# Substitutions in a nanobody against UPF0235 protein ENN21_09055

The nanobody in this tutorial covers a helix and a neighboring pair of strands, joined by a short loop, on UPF0235 protein ENN21_09055 from an unclassified member of the Spirochaetota. All structures and binding outcomes here are computed predictions, with no affinity measurements behind them.

Target sequence: MLPVYRCRPMNNMIMVDIIVSPKSSRQGVRLDDSGRIKVYLNSPPVDGKANEECLKLLSKTLGVAKTMISIERGASGRKKTLKIFGISREELAERIGKADLKK

Starting nanobody: QVQLVESGGGLVQAGGSLRLSCAASGITFIVYSMAWYRQDPGKQRALVARITNGGNTTYDDSVKGRFTISRDNAKNTVHLQMNSLKPEDTAVYYCNAESLIRIKTYWGQGTQVTVSS

Predicted complex (target, then binder):
Amino acid sequence: MLPVYRCRPMNNMIMVDIIVSPKSSRQGVRLDDSGRIKVYLNSPPVDGKANEECLKLLSKTLGVAKTMISIERGASGRKKTLKIFGISREELAERIGKADLKK
Amino acid sequence: QVQLVESGGGLVQAGGSLRLSCAASGITFIVYSMAWYRQDPGKQRALVARITNGGNTTYDDSVKGRFTISRDNAKNTVHLQMNSLKPEDTAVYYCNAESLIRIKTYWGQGTQVTVSS
């Protein structure tokens, strides 16, 4: 019999679309001119390297553990859909906005 | 709590000008596209002008060349400069905030613009 899990509340789960730009000279999380979340990565677009850098950078920017972020769609593409636990859309917007202003 | 507060409406003669202002609070302003909509009696709200967070603008054809939308991200304000006003511009104008991060859409309470002939 499997042990009983203590799950986090599902009301803190969001699905977020992002666009990644690998092989960038600068690393960061930005808003593009249309208000989409754009993530600049140093890593080449080789499977695993860019994705790992992306999750690490977003974890820092959003203030959530990296294990709270997973790629639901687009693991091999520039357009990605992420599942994120432990943050609301309003908190995400605040964190992204602050990151965009301070660079 | 989120507030969008419009100001600058009023009564003006045809050919005159008005400057509408919208002050935003309770949102992370830079993640929103801002817009002005108008509502005629008995009709749905219609887009007048939009400005993205990156500054790209879109105008309804009827106001191009006469109206200018602008935003000030430091002051959390959006403006609509309305020049060469016509009686047909008479409506309630609403400030609108919308985000591609799929956060709630927000509306102001509206400001009346009346253009007399």

Residues are numbered sequentially along each chain, not by an antibody scheme. Of the binder's three loops, CDR1 rests against target L31, A93, G97 and L101, CDR2 hydrogen-bonds to the backbone around target D33, and CDR3 reaches between strand and helix. Each step modifies the running best, initially the starting nanobody.

## Step 1: I101L

Is predicted binding better after I101L, or not?

Result: Not; it is far worse. In CDR3, I101 packs against target I37 and L92 and makes a backbone hydrogen bond to R89. With leucine, the binder cannot be placed reliably. The two side chains differ only in branching, which suggests that shape matters here.

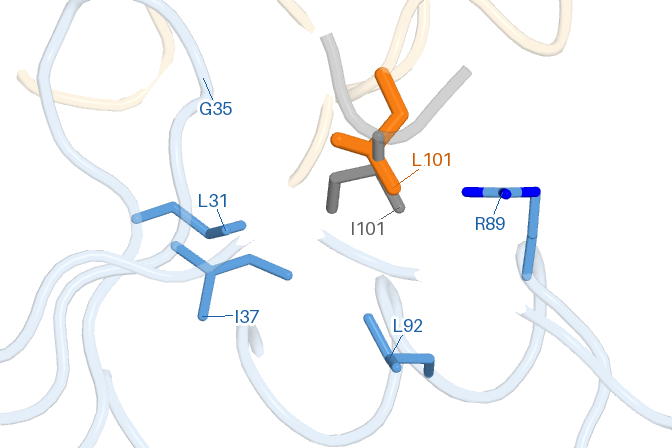
I101L, with the old side chain gray, the new one orange, and target residues including I37, R89 and L92 blue. In every panel, a dashed line is a polar contact in that particular model; some don't hold up in repeat predictions, and the text doesn't count them.

## Step 2: G54R

How does G54R change affinity for the target?

Result: It is predicted to lower it sharply. G54 in CDR2 bonds backbone to backbone with target D33, and the arginine variant has no dependable binding pose. Glycine's small size and flexibility may suit this close approach.

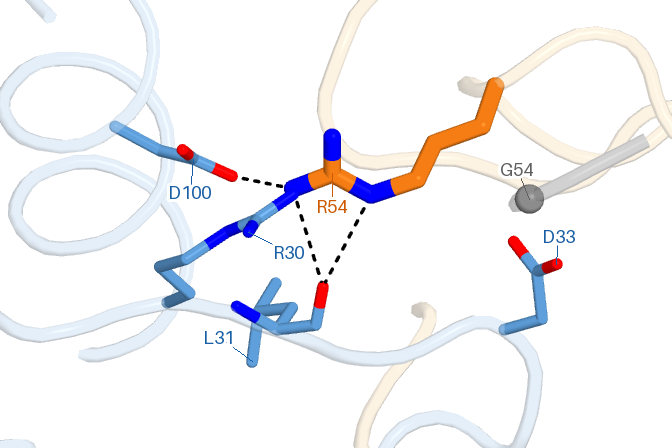
G54R beside target R30, L31, D33 and D100.

## Step 3: G54R/I103Q

Would G54R/I103Q count as affinity-maturing?

Result: No, predicted affinity stays about flat. Binder R54 forms a salt bridge with target D100 but lies near the target's like-charged R30, and CDR2 trades its bonds to the target backbone for other contacts with D33. In CDR3, Q103 rests on target R89, which I103 only grazes. Comparison with step 2 suggests that I103Q offsets the cost of G54R. The pair is not kept.

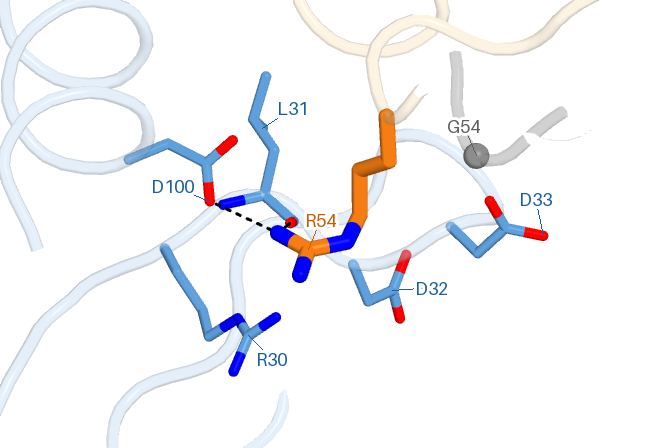
G54R among target R30, D32, D33 and D100.

## Step 4: N53W

Does N53W make binding better, or not?

Result: Not; the prediction is much worse. Binder N53 hydrogen-bonds to the backbone of target D32 and G35, whereas tryptophan yields no convincing complex. Its large ring probably cannot reproduce the small amide's fit against the loop.

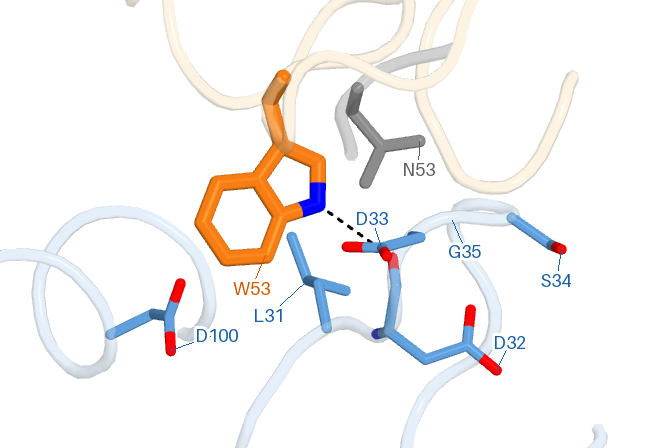
N53W beside target L31 through G35 and D100.

## Step 5: L100W/I103N

What does L100W/I103N do to affinity?

Result: Computed affinity falls steeply. In CDR3, L100 lies against target S34, G35 and R36, while I103 skims the helix. The variant's placement is too uncertain to explain the loss, and neither substitution can be blamed alone.

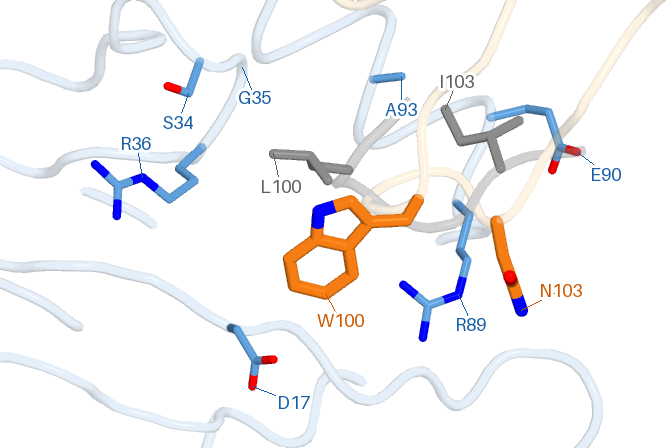
L100W/I103N laid onto the earlier design's pose, near target S34, G35, R36 and R89.

## Step 6: N53P/L100T

Does N53P/L100T mature affinity?

Result: No, it severely erodes predicted affinity. Proline lacks the amide with which N53 can bond to the target loop, and threonine offers that loop less packing surface than binder L100. Either could matter, but no trustworthy pose emerges.

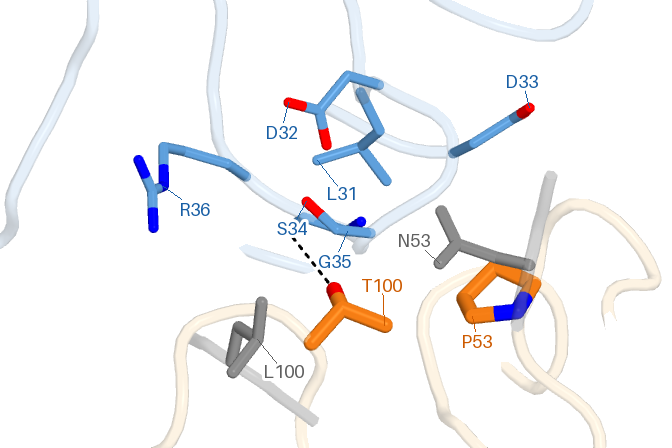
N53P/L100T alongside target L31 through R36.

## Step 7: R102V/I103Q

Is binding better after R102V/I103Q?

Result: Yes, it is predicted to be far better, and this becomes the running best. Both original CDR3 residues make only glancing contact. Now V102 packs against target E90, and Q103 both packs against and hydrogen-bonds to target R89. Binder K104 gains a salt bridge with E90, while L100 loses touch with target S34. Closer engagement of the helix plausibly explains the pair's gain.

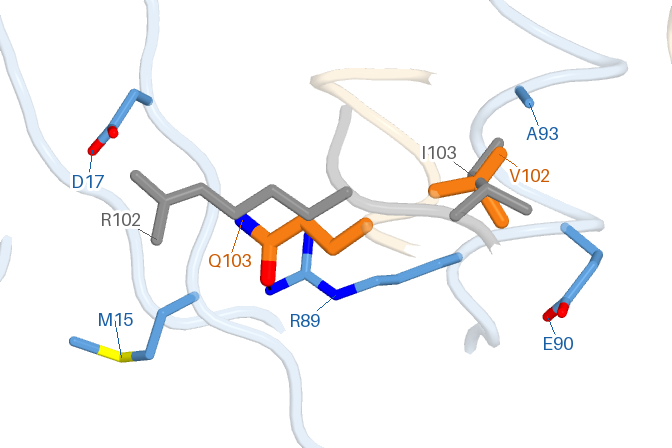
R102V/I103Q with target D17, R89, E90 and A93.

## Step 8: I101L

How does I101L change affinity in this new background?

Result: It lowers modelled affinity. Leucine keeps isoleucine's contacts with target I37, L92, A93 and R89, though binder G54 loses its backbone bond to target D33. The local contacts do not explain the loss, but both leucine variants point to a preference for isoleucine's shape.

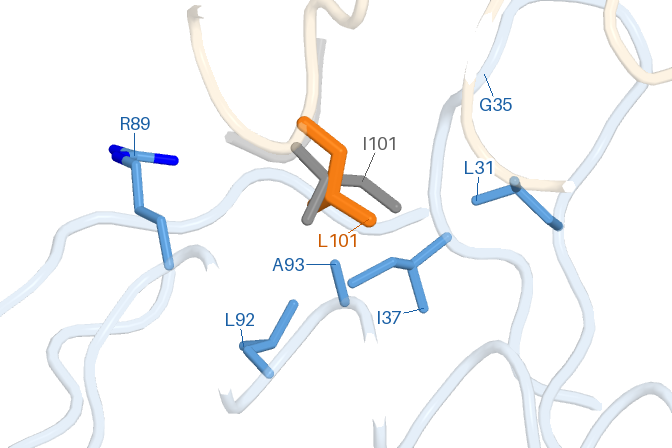
I101L among target I37, R89, L92 and A93.

## Step 9: N53D/Y106I

Would N53D/Y106I be an affinity-maturing change?

Result: No, predicted affinity erodes badly. Binder D53 loses asparagine's bonds to target D32 and G35, and G54 loses its bond to target D33. Repulsion from the two target aspartates is a plausible cause. CDR3 position 106 has no lasting target contact before or after, although an indirect effect remains possible.

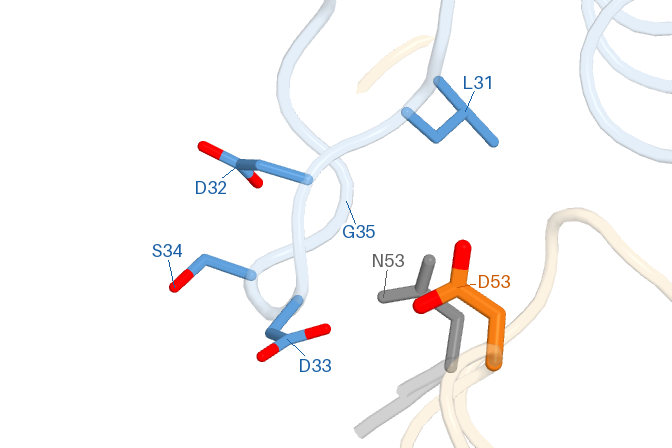
N53D beside target D32, D33 and G35.

## Step 10: V31Y

Is binding improved by V31Y, or not?

Result: Not; it is computed to be far worse. V31 in CDR1 sits against target L31 and A93, where strand meets helix. The tyrosine variant finds no reliable placement, perhaps because its ring is too bulky.

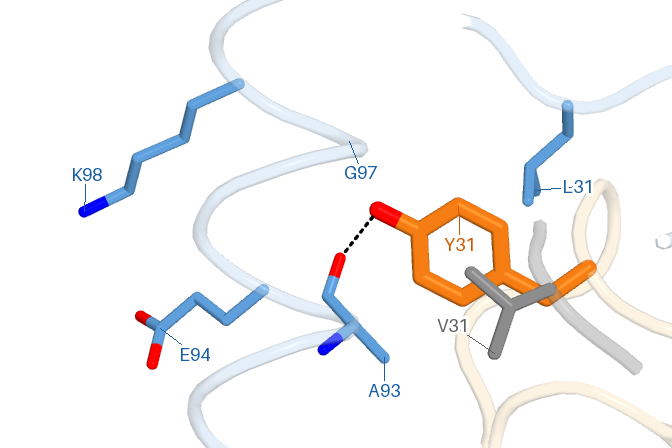
V31Y near target L31, A93, E94 and G97.

## Step 11: V102R

How does the reversion V102R affect affinity?

Result: It greatly lowers predicted affinity. Valine contacts target E90; arginine also meets the positively charged R89, and binder N53 and G54 lose their bonds to the target backbone. Arginine's length or charge may shift the whole binder. Since Q103 remains, this step isolates valine as an important contributor in step 7.

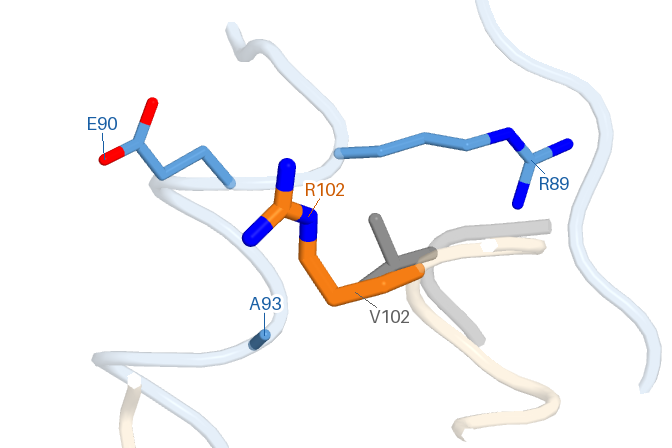
V102R against target R89, E90 and A93.

## Step 12: N53K

Would N53K mature affinity?

Result: No, it erodes computed affinity. Lysine exchanges asparagine's bonds for one to the backbone of target L31 and a salt bridge with target D100. CDR2's contacts with D33 rearrange, and binder K104 loses its bridge to target E90. The new contacts apparently fail to repay those lost.

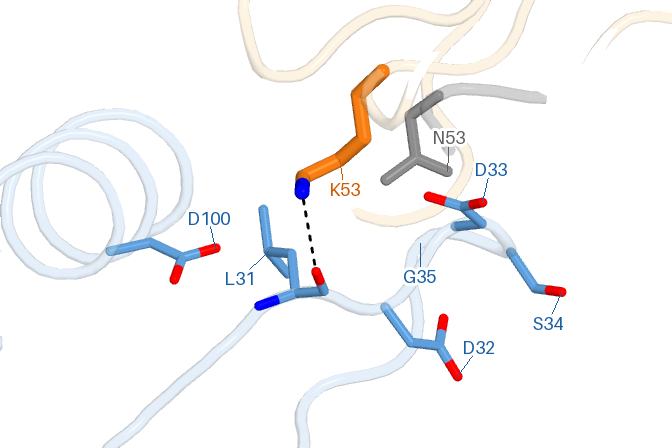
N53K with target L31, D32, G35 and D100.

## Step 13: T52L

Is binding better after T52L, or not?

Result: Not better; the prediction is essentially unchanged, and T52 stays. Leucine gives up threonine's bond to the backbone of target D33 and only brushes the loop. Binder N53 loses its bond to target D32 but gains packing against G35. These particular hydrogen bonds therefore seem dispensable.

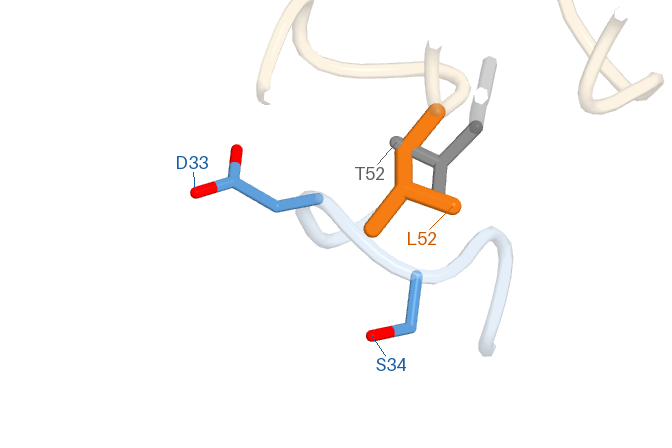
T52L beside target D33 and S34.

## Step 14: I101E/K104H

How does I101E/K104H change affinity?

Result: It is expected to lower it drastically. Glutamate would bring a charge to the hydrophobic patch of target I37, L92 and A93, while mostly neutral histidine would weaken the salt bridge to E90. No credible pose is available, and the two effects cannot be separated.

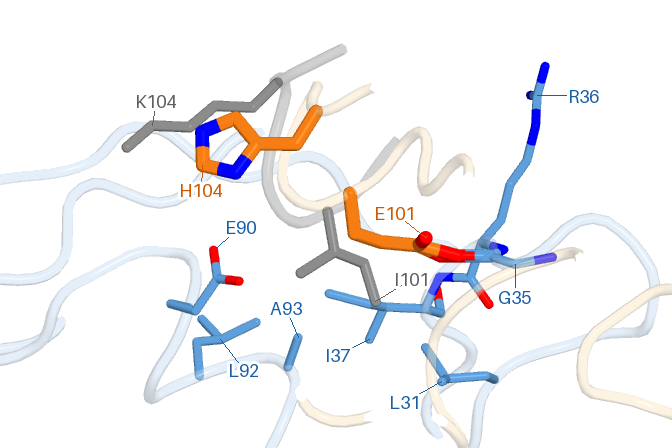
I101E/K104H near target I37, E90, L92 and A93.

## Step 15: N56L

Does N56L qualify as affinity-maturing?

Result: No, modelled affinity stays roughly level, and N56 is retained. This CDR2 asparagine scarcely reaches target D33. Leucine does pack there, but a hydrophobic group probably gains little against a charged residue.

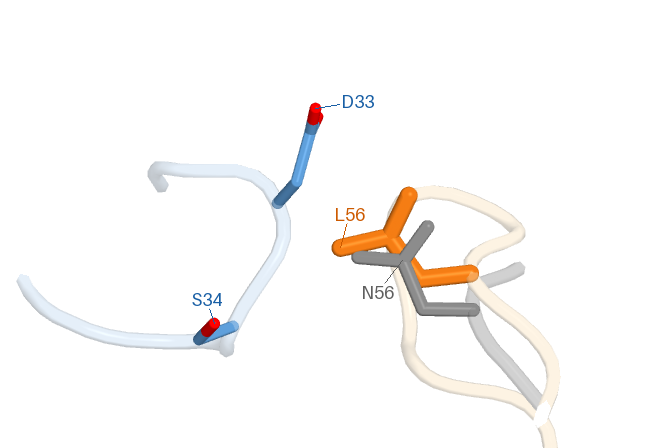
N56L next to target D33 and S34.

## Step 16: N53D

Is binding better with N53D alone?

Result: No, it is predicted to be far worse, even without the Y106I of step 9. The complex is too uncertain to read contacts from. Aspartate matches asparagine's size, so the likely problems are its negative charge and its inability to donate side-chain hydrogen bonds to target D32 and G35.

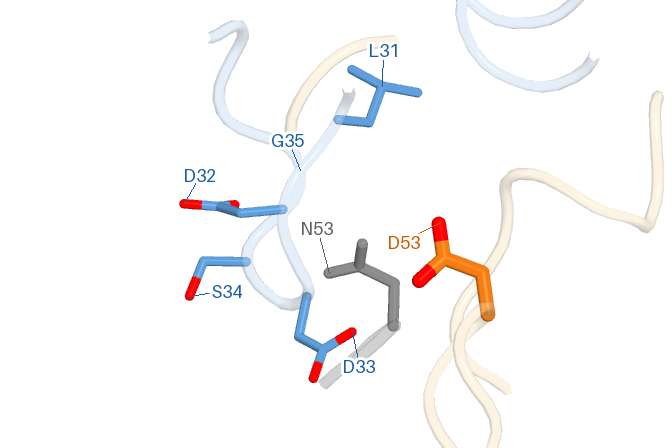
N53D alongside target L31 through G35.

## Step 17: I30R

How does I30R change affinity for the target?

Result: It raises predicted affinity and joins the running best. Beforehand, I30 in CDR1 packs only against target G97. Arginine keeps that contact, reaches target L101 and forms a salt bridge with target D100, while binder T28 settles against A93. Its long stem and charged tip seem to suit this partly hydrophobic, partly acidic end of the helix.

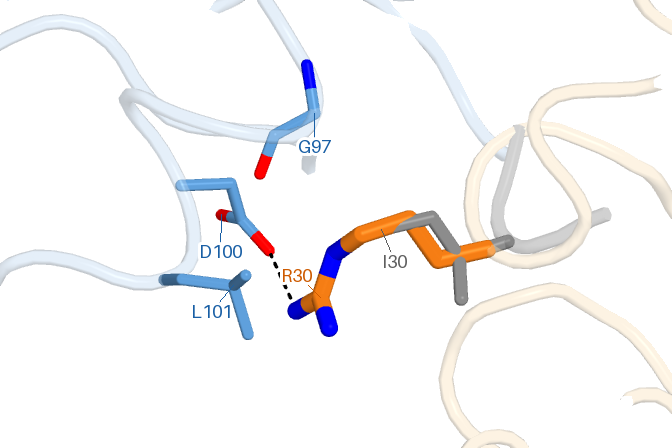
I30R with target G97, D100 and L101.

## Step 18: N56R

Would N56R be considered affinity-maturing?

Result: No, predicted affinity stays about flat, so N56 remains. Arginine replaces a marginal contact with target D33 by a hydrogen bond to S34. As with leucine, an added contact here brings no evident benefit.

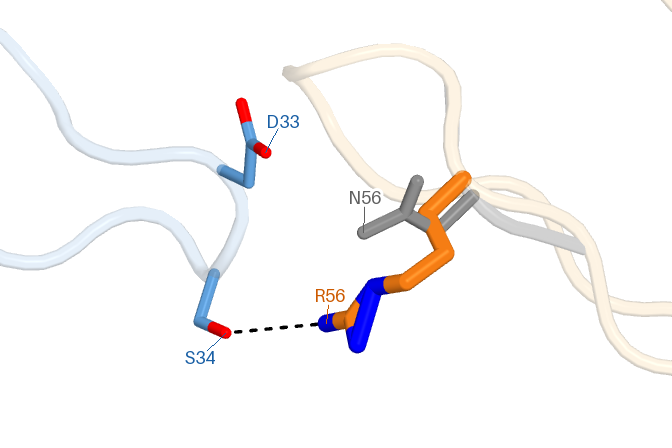
N56R beside target D33 and S34.

## The design with I30R/R102V/I103Q

The overall best carries I30R/R102V/I103Q. It is predicted to bind far better than the start, with a confidently modelled interface.

Final nanobody: QVQLVESGGGLVQAGGSLRLSCAASGITFRVYSMAWYRQDPGKQRALVARITNGGNTTYDDSVKGRFTISRDNAKNTVHLQMNSLKPEDTAVYYCNAESLIVQKTYWGQGTQVTVSS

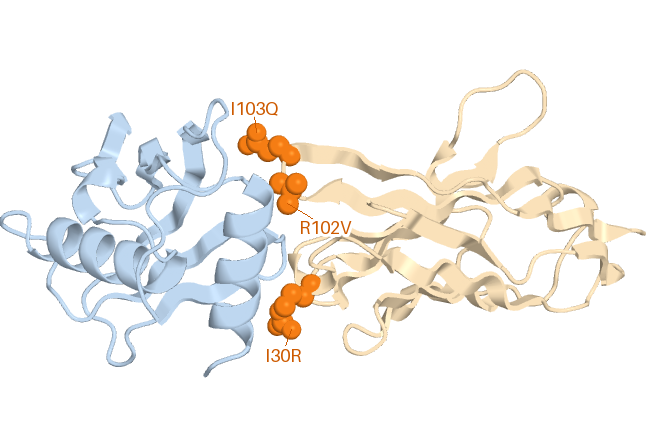
The final complex, with the target pale blue, the binder pale orange and the I30R/R102V/I103Q side chains as orange spheres.

## What this target wants from a binder

The predictions favor a CDR3 fitted closely to the helix: isoleucine at 101 against target I37, L92 and A93, and compact valine rather than arginine at 102 against E90. Binder Q103 and K104 add polar contacts with target R89 and E90, though their individual worth is less certain. In CDR1, they favor small, hydrophobic V31 and an arginine at 30 that reaches target D100.

In CDR2, they favor N53 and G54 bonding to the backbone of the target loop, while positions 52 and 56 tolerate the substitutions tried without gain. They argue against bulk at binder positions 31 and 53, either charge at 53, and even leucine at 101. They also discourage seeking a salt bridge at the cost of existing contacts: positions 30, 53 and 54 can all reach target D100, but only the substitution at 30, which leaves CDR2 largely undisturbed, improves predicted binding.